Substitutions in an antibody Fv against an HTH gntR-type domain-containing protein

The starting design is an antibody Fv, with a heavy chain (HC) and a light chain (LC), modelled against an HTH gntR-type domain-containing protein from Enterocloster clostridioformis.

Starting design: VH: EVQLVESGAEVKKPGSSVKVSCKASGGTLSFLIVTWVRQAPGQGLEWVGGFVKDYDITNYAQKFQGRVTITADESTSTAYMELTSLTSEDTAVYYCARSLNADFANLDPWGQGTLVTVSS VL: DIQLTQSPSSLSASVGDRVTITCQASQDIDEFINWYQQKPGKAPNLLIYDASTRYTGVPSRFRGSGSGTDFTFTISSLQPEDIATYYCQQGDDNPPTFGQGTRLEIK

Target sequence: MKSIAKQRIDSIVYERLLENIKKGVWKSGDKLPSEPELSKQLSVSRASVRSALNKLKVIGLIEVRKGFLCVGRRGAF

Computed backbone of the complex, before any changes:
Amino acid sequence: MKSIAKQRIDSIVYERLLENIKKGVWKSGDKLPSEPELSKQLSVSRASVRSALNKLKVIGLIEVRKGFLCVGRRGAF
Amino acid sequence: EVQLVESGAEVKKPGSSVKVSCKASGGTLSFLIVTWVRQAPGQGLEWVGGFVKDYDITNYAQKFQGRVTITADESTSTAYMELTSLTSEDTAVYYCARSLNADFANLDPWGQGTLVTVSS
Amino acid sequence: DIQLTQSPSSLSASVGDRVTITCQASQDIDEFINWYQQKPGKAPNLLIYDASTRYTGVPSRFRGSGSGTDFTFTISSLQPEDIATYYCQQGDDNPPTFGQGTRLEIK
């Protein structure tokens, strides 16, 4: 289990990624930026991005297709 | 290119406080993630804490919780670390550094360091 | 807190030697380890991040590898200017802890 401080950073990243899906910046079936690209765009570590992406995968909002991450069928709002 | 310049060396008595400044040039502090790391004489590196302006996050190592305060003044591009209730075990060089991302790791550049000596 | 243990604590080597330093983490940190060089009397400098990625301007003789708990830092051909203390640092969880350091001297 990650520290409380690390969990806060991961949660901020998670909420920002979630917001992009909610606002339709990324639509159902859209390819997400890679982990390094998201790290650069959000100015956070790849560790924090990976943690946030894993949370989104667990709840089914994103999925792996053909070696990349995309918005799942139920991720579109 | 960003440079970090720290305030000068300090000699303090036990029980007092010290406030070290870290001024950024070649950029603005609004995009900096500031980290403080100390090094006691002949010893290794120890993370003290850090501040991320854009995410409004301040984080301290547990051993300093309650004694350290990290702040920033965006108008002067200066970060500060204040450490209170000093003991001789706080004698160290205190570095500020920019973290390349919000997790207080990947540190470049570093300030030149500020020697704080605590003696009776 | 995640503990990082470096080995060896100090070593002497000759110019041209291959130098290897290891860092062991107390838990799995994926590839999220960094390496710093600190020359005497100077601030540390970032050499390698995320286990194997050289930072901008770092000579190719400096290399890193590993994942999980076991990480390796290598200088392929030691140069006189490489006299320094080397530190690993994990970036997986807060606080971002450092190893105890490895002091490298030239014979």

Numbering is sequential along each chain, and residues without an HC or LC prefix belong to the target. Every structure and binding outcome here comes from computation rather than experiment.

In CDR-H2, HC Y55 rests against I12, R16 and V44, and HC I57 against R8 and I9. CDR-H3 follows the target's S43–S45 loop, with HC D103 forming a salt bridge to K6. LC F32 lies on helical R46, A47 and R50, while LC D30, LC E31 and LC D50 pair with those arginines. CDR-L3 meets the target's N-terminus. Each candidate is built from and compared with the baseline, the best design so far.

1. Does the candidate with HC N59F and LC D93G show enhanced affinity over the baseline? No, predicted affinity is diminished, and the starting design stays. HC F59 packs on A5 and I9, where asparagine only grazed A5. But glycine gives up LC D93's packing on K2 and S3 and its hydrogen bonds to S3, and LC D92 loses hold of K2. The lost polar contacts plausibly outweigh the added packing.

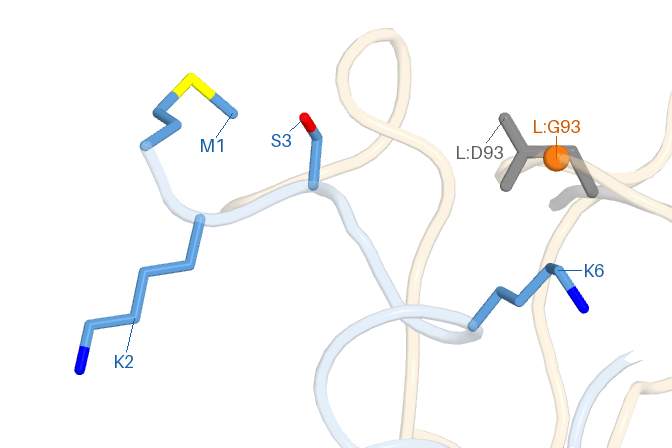
LC D93G near M1, K2, S3 and K6, with the old side chain gray, the new residue orange and target residues blue. Each close-up shows one of several predicted models, with close polar atoms joined by dashes; the description keeps to bonds found in a majority of the models.

2. How should LC F32Y, LC D92R and LC D93H together rank against the baseline? Far below it in predicted binding, with no reliable pose to inspect. LC D92 had a salt bridge with K2, so arginine there may be repelled. The contacts of LC F32 and LC D93 are also at stake, which leaves the cause unassigned.

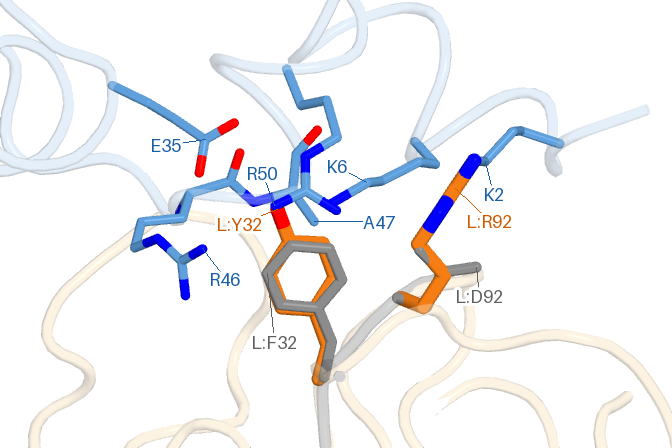
LC F32Y and LC D92R overlaid on the baseline pose, near K2, K6, E35, R46, A47 and R50.

3. Do HC D56N, LC F32L and LC D93L weaken binding? Yes, predicted binding falls sharply, and the Fv cannot be placed with confidence. HC D56 only brushed R8, so suspicion falls on the leucines: one removes the flat ring against R46, A47 and R50, and the other cannot make side-chain hydrogen bonds to S3.

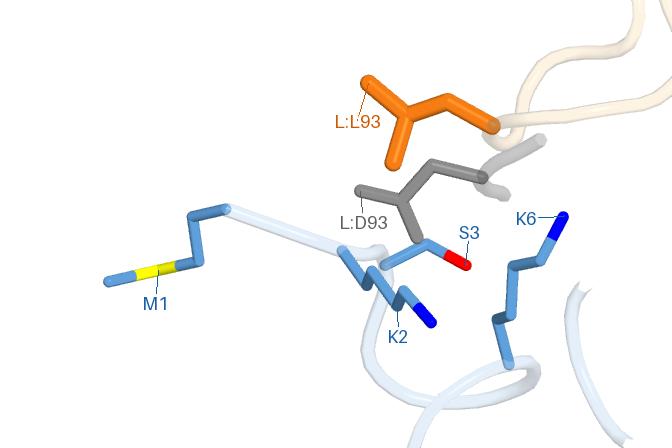
LC D93L beside M1, K2, S3 and K6.

4. Does LC F32R cost us anything in binding? Yes, a great deal of predicted binding is lost, and no dependable pose remains. This substitution stands alone, so the effect belongs to this position. Phenylalanine can lie along the hydrocarbon stems of R46 and R50, whereas arginine probably disrupts that fit and brings like charges together.

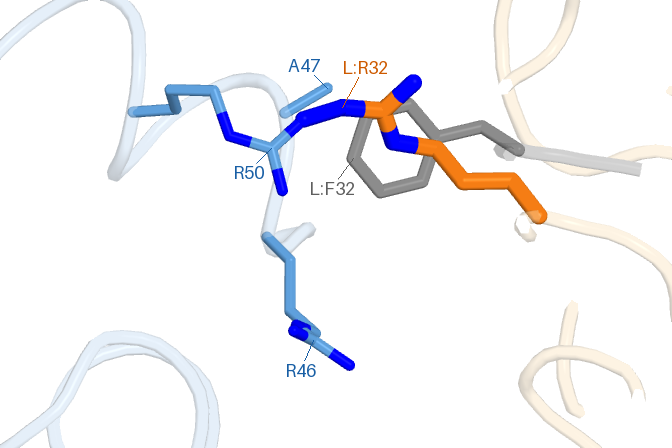
LC F32R beside R46, A47 and R50.

5. What do HC Y55S, HC A102E and LC E31D do to affinity? They greatly reduce predicted affinity and leave the binding mode uncertain. Serine removes the ring against I12, R16 and V44. Glutamate adds bulk and charge where HC A102 touched V44 and hydrogen-bonded to S43, backbone to backbone. Aspartate shortens the reach of LC E31 toward R46 and R50. Any of these could contribute.

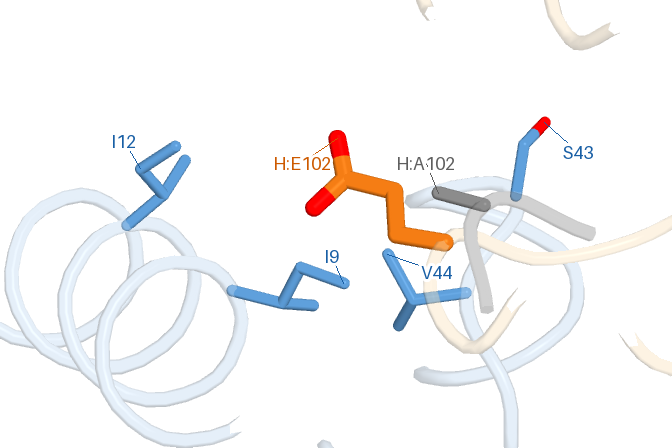
HC A102E overlaid on the baseline pose, near I9, I12, S43 and V44.

6. Is affinity enhanced by HC D56E with LC F32Y? No, predicted affinity is greatly diminished, with no trustworthy pose. Both changes look conservative, but HC D56 hardly meets R8, while LC F32 sits squarely on R46, A47 and R50. Tyrosine's hydroxyl may not fit there, although it is never tested alone.

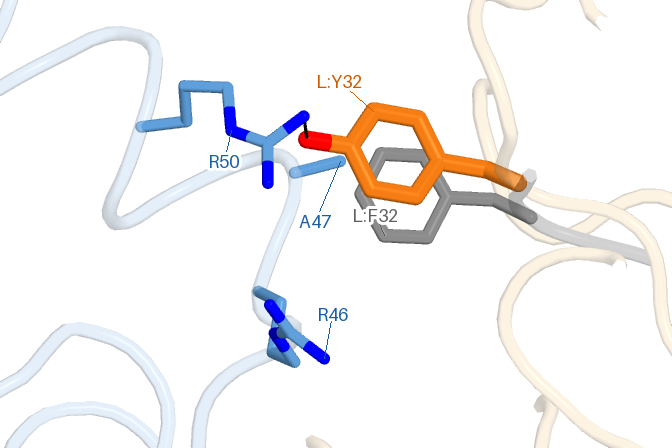
LC F32Y beside R46, A47 and R50.

7. Where does the candidate with HC Y55E, LC F32L and LC G91N rank? Far below the baseline in predicted binding, without a settled pose. It removes the aromatic rings facing both I12 and A47, and adds a side chain where LC G91 skims K6 and A47. Lost packing or crowding could be responsible.

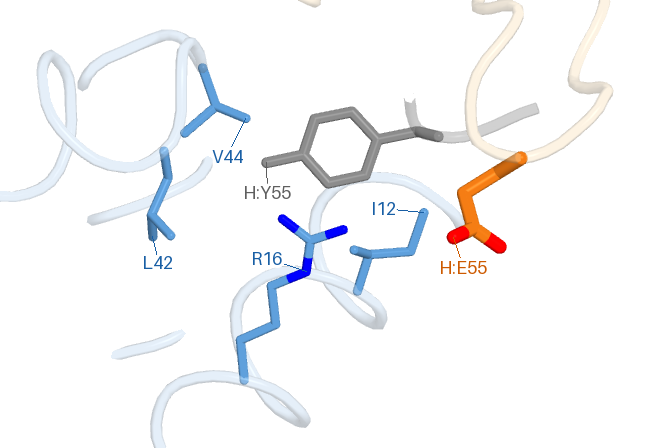
HC Y55E among I12, R16, L42 and V44.

8. Does LC N94S weaken binding? No, it is predicted to strengthen it, and the candidate becomes the baseline. Asparagine packed on A5, whereas serine forms a hydrogen bond to S3 through its own backbone. HC A102 stops packing on V44. The gain may reflect how CDR-L3 sits against the N-terminus more than any need for a hydroxyl.

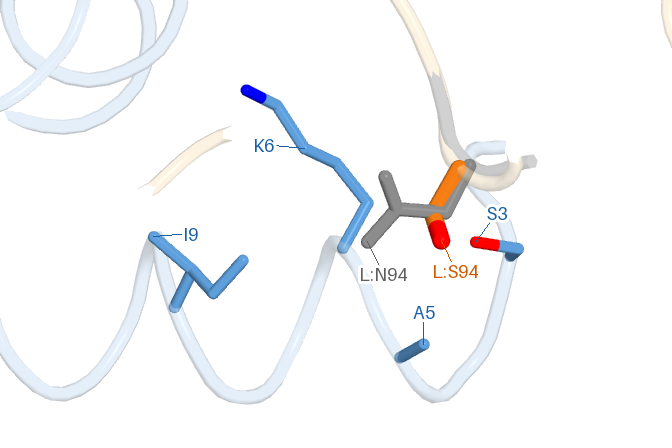
LC N94S near S3, A5, K6 and I9.

9. Is there a cost to HC N101G with LC D92L? Yes, predicted binding drops, so neither is kept. Glycine scarcely reaches the loop where HC N101 packed on V44 and S45, and leucine forfeits the K2 salt bridge. A backbone hydrogen bond from LC L92 to K6, and new packing of HC A102 on I9 and LC D93 on K6, apparently fail to compensate.

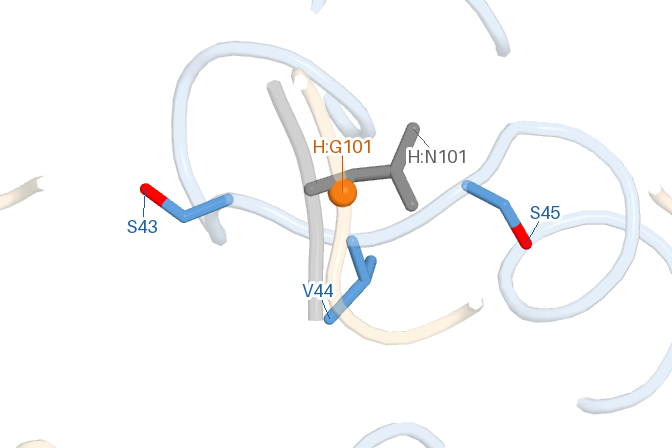
HC N101G beside S43, V44 and S45.

10. What happens to affinity with HC F31R and HC Y55F? Predicted affinity rises, and both enter the baseline. HC position 31 has no stable target contact before or after. HC F55 loses tyrosine's hydrogen bond to the L42 backbone but keeps its packing on I12 and V44 and now reaches R16, which also gains a salt bridge with HC D54. The ring seems to matter more than the hydroxyl, though neither substitution is isolated.

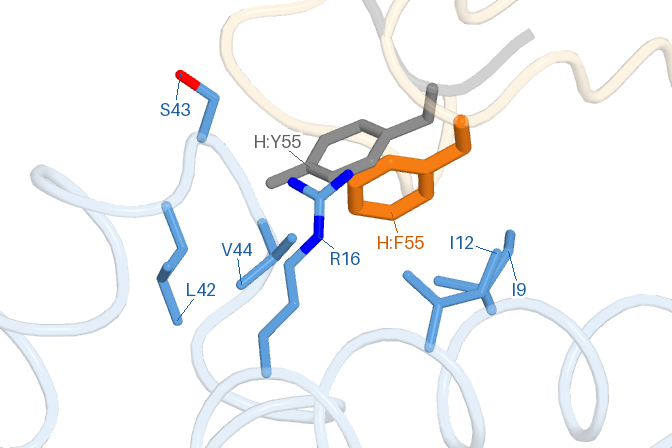
HC Y55F among I9, I12, R16, L42, S43 and V44.

11. Do HC D56F, LC G91R and LC D92S enhance affinity? No, predicted affinity is greatly diminished, and no credible pose emerges. HC D56 had only marginal contact with R8. Serine removes the salt bridge to K2, while arginine puts bulk and positive charge where glycine passed close to K6 and A47, probably a poor match for this basic surface.

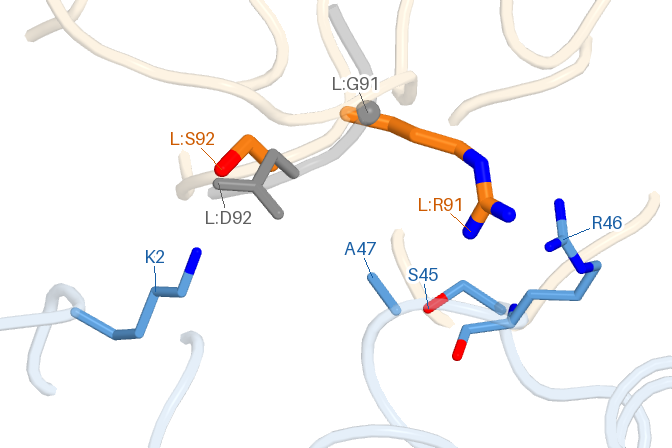
LC D92S and LC G91R overlaid on the baseline pose, near K2, S45, R46 and A47.

12. How should HC A105D, HC L107F and LC D30E rank against the baseline? Above it in predicted binding, so all three are carried forward. HC D105 reaches S45, which alanine did not, LC E30 preserves the R50 salt bridge, and HC position 107 remains out of contact. HC N101 adds packing on S43 and a hydrogen bond to the V44 backbone, and HC D103 bonds to the S45 backbone. This closer CDR-H3 fit may outweigh the lost contacts of HC D54 with R16 and HC I57 with I12, but no one substitution can be credited.

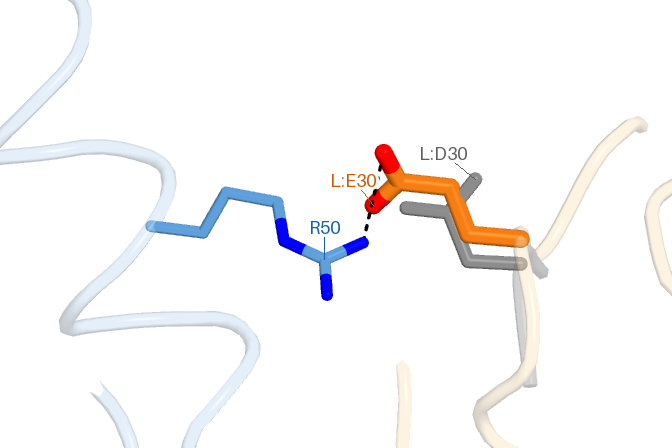
LC D30E beside R50.

13. Do HC A102H and HC F104W weaken binding? Yes, according to the prediction, and both are dropped. Histidine keeps the backbone pairing with S43 and adds packing and hydrogen bonding there, while tryptophan reaches I9, which phenylalanine did not. HC F55 also gains I9, and HC N59 gains A5. However, HC I57 leaves I9 and HC N101 loses its bond to V44, so the added bulk may displace useful contacts.

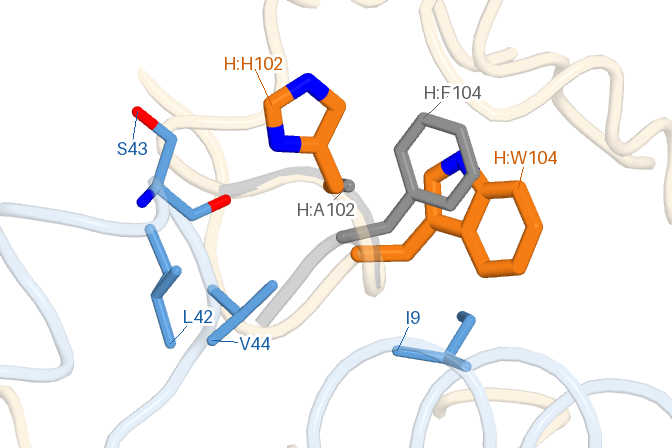
HC A102H and HC F104W near I9, L42, S43 and V44.

14. Does HC N101I with LC D93W cost any binding? Yes, the predicted loss is large, and the pose is unresolved. HC N101 hydrogen-bonded to the V44 backbone, and LC D93 to both the backbone and side chain of S3. Hydrophobic replacements are unlikely to reproduce those polar fits.

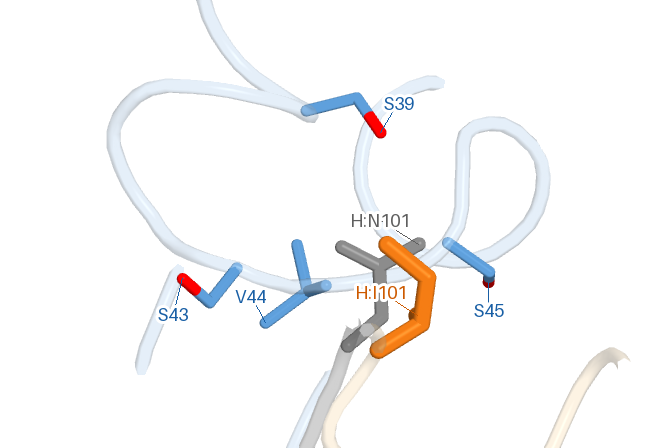
HC N101I near S39, S43, V44 and S45.

15. What does HC T58E do to affinity? It leaves predicted affinity about the same, and the baseline stands. Neither side chain at this CDR-H2 position makes lasting contact with the target, so the added negative charge seems to find no partner.

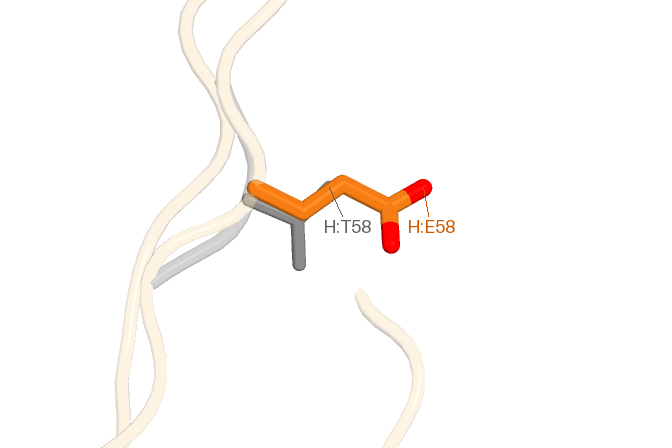
HC T58E, with no target residue close enough to draw.

16. Does HC D105Q with LC S94L show enhanced affinity? No, predicted affinity is comparable, and the baseline is unchanged. Glutamine still packs on S45, and leucine keeps the backbone bond to S3 while adding packing on A5 and K6. HC F55 gains I9 and LC E31 escapes the like charge of E35, but HC N101 loses its S43 packing and V44 bond. Gains and losses may cancel.

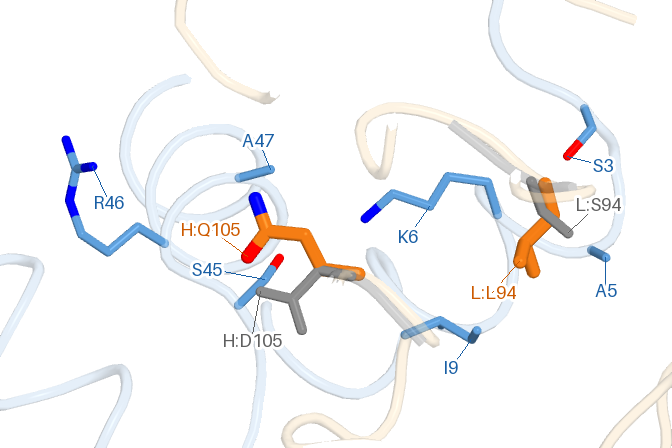
LC S94L and HC D105Q near S3, A5, K6, I9, S45, R46 and A47.

17. Where do HC F55D, LC E31D and LC D93E together rank? Far below the baseline in predicted binding, with no convincing pose. Aspartate replaces the ring on hydrophobic I12 and V44 with a charge, a likely penalty. The other substitutions keep their charge but alter the reach toward R46, R50 and S3, so they may share the blame.

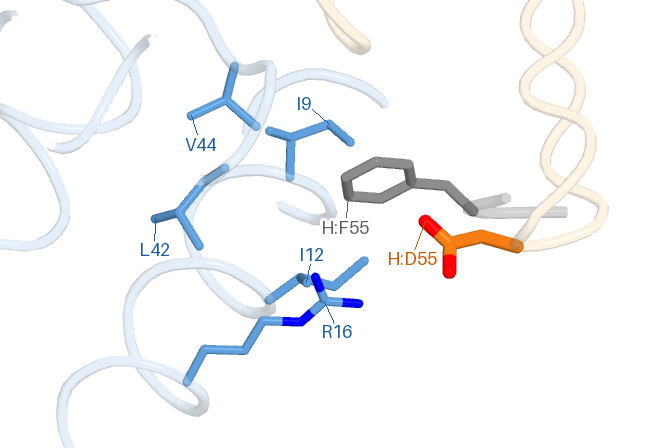
HC F55D among I9, I12, R16, L42 and V44.

18. Does LC R54L weaken binding? No, predicted binding looks unaffected, and the baseline is retained. This CDR-L2 position makes no consistent target contact as arginine or leucine, which probably explains the tolerance.

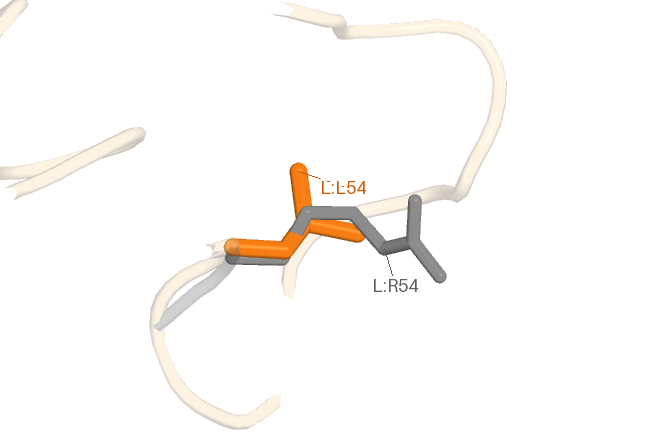
LC R54L, with no target residue close enough to draw.

The best design is candidate 12, which has a confidently modelled interface and far better predicted binding than the start. It carries HC F31R, HC Y55F, HC A105D, HC L107F, LC D30E and LC N94S.

Final design: VH: EVQLVESGAEVKKPGSSVKVSCKASGGTLSRLIVTWVRQAPGQGLEWVGGFVKDFDITNYAQKFQGRVTITADESTSTAYMELTSLTSEDTAVYYCARSLNADFDNFDPWGQGTLVTVSS VL: DIQLTQSPSSLSASVGDRVTITCQASQDIEEFINWYQQKPGKAPNLLIYDASTRYTGVPSRFRGSGSGTDFTFTISSLQPEDIATYYCQQGDDSPPTFGQGTRLEIK

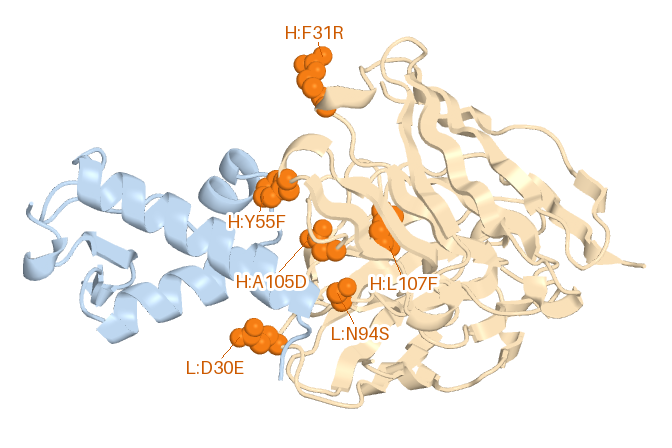
The whole final complex, with the target pale blue, the binder pale orange and side chains that differ from the start as orange spheres.

For this target, the predictions favor aromatic packing flanked by acidic side chains. They favor phenylalanine at LC 32 against R46, A47 and R50, a ring at HC 55 against I12 and V44, and hydrophobic HC I57 on I9. The basic surface is met by LC E30, LC E31 and LC D50 at the arginines, LC D92 at K2 and HC D103 at K6.

The preferred designs also follow the target's loops with hydrogen bonds: HC N101 to V44, the backbone of small HC A102 to S43, HC D103 to S45 and S48, and LC D93 and the LC 94 backbone to S3. LC 94 and HC 105 appear to allow some variety.

The predictions argue against arginine at LC 32 and, less directly because those substitutions come in groups, against other replacements there, losing the HC 55 ring, enlarging LC G91 or HC A102, and replacing HC N101, LC D92 or LC D93.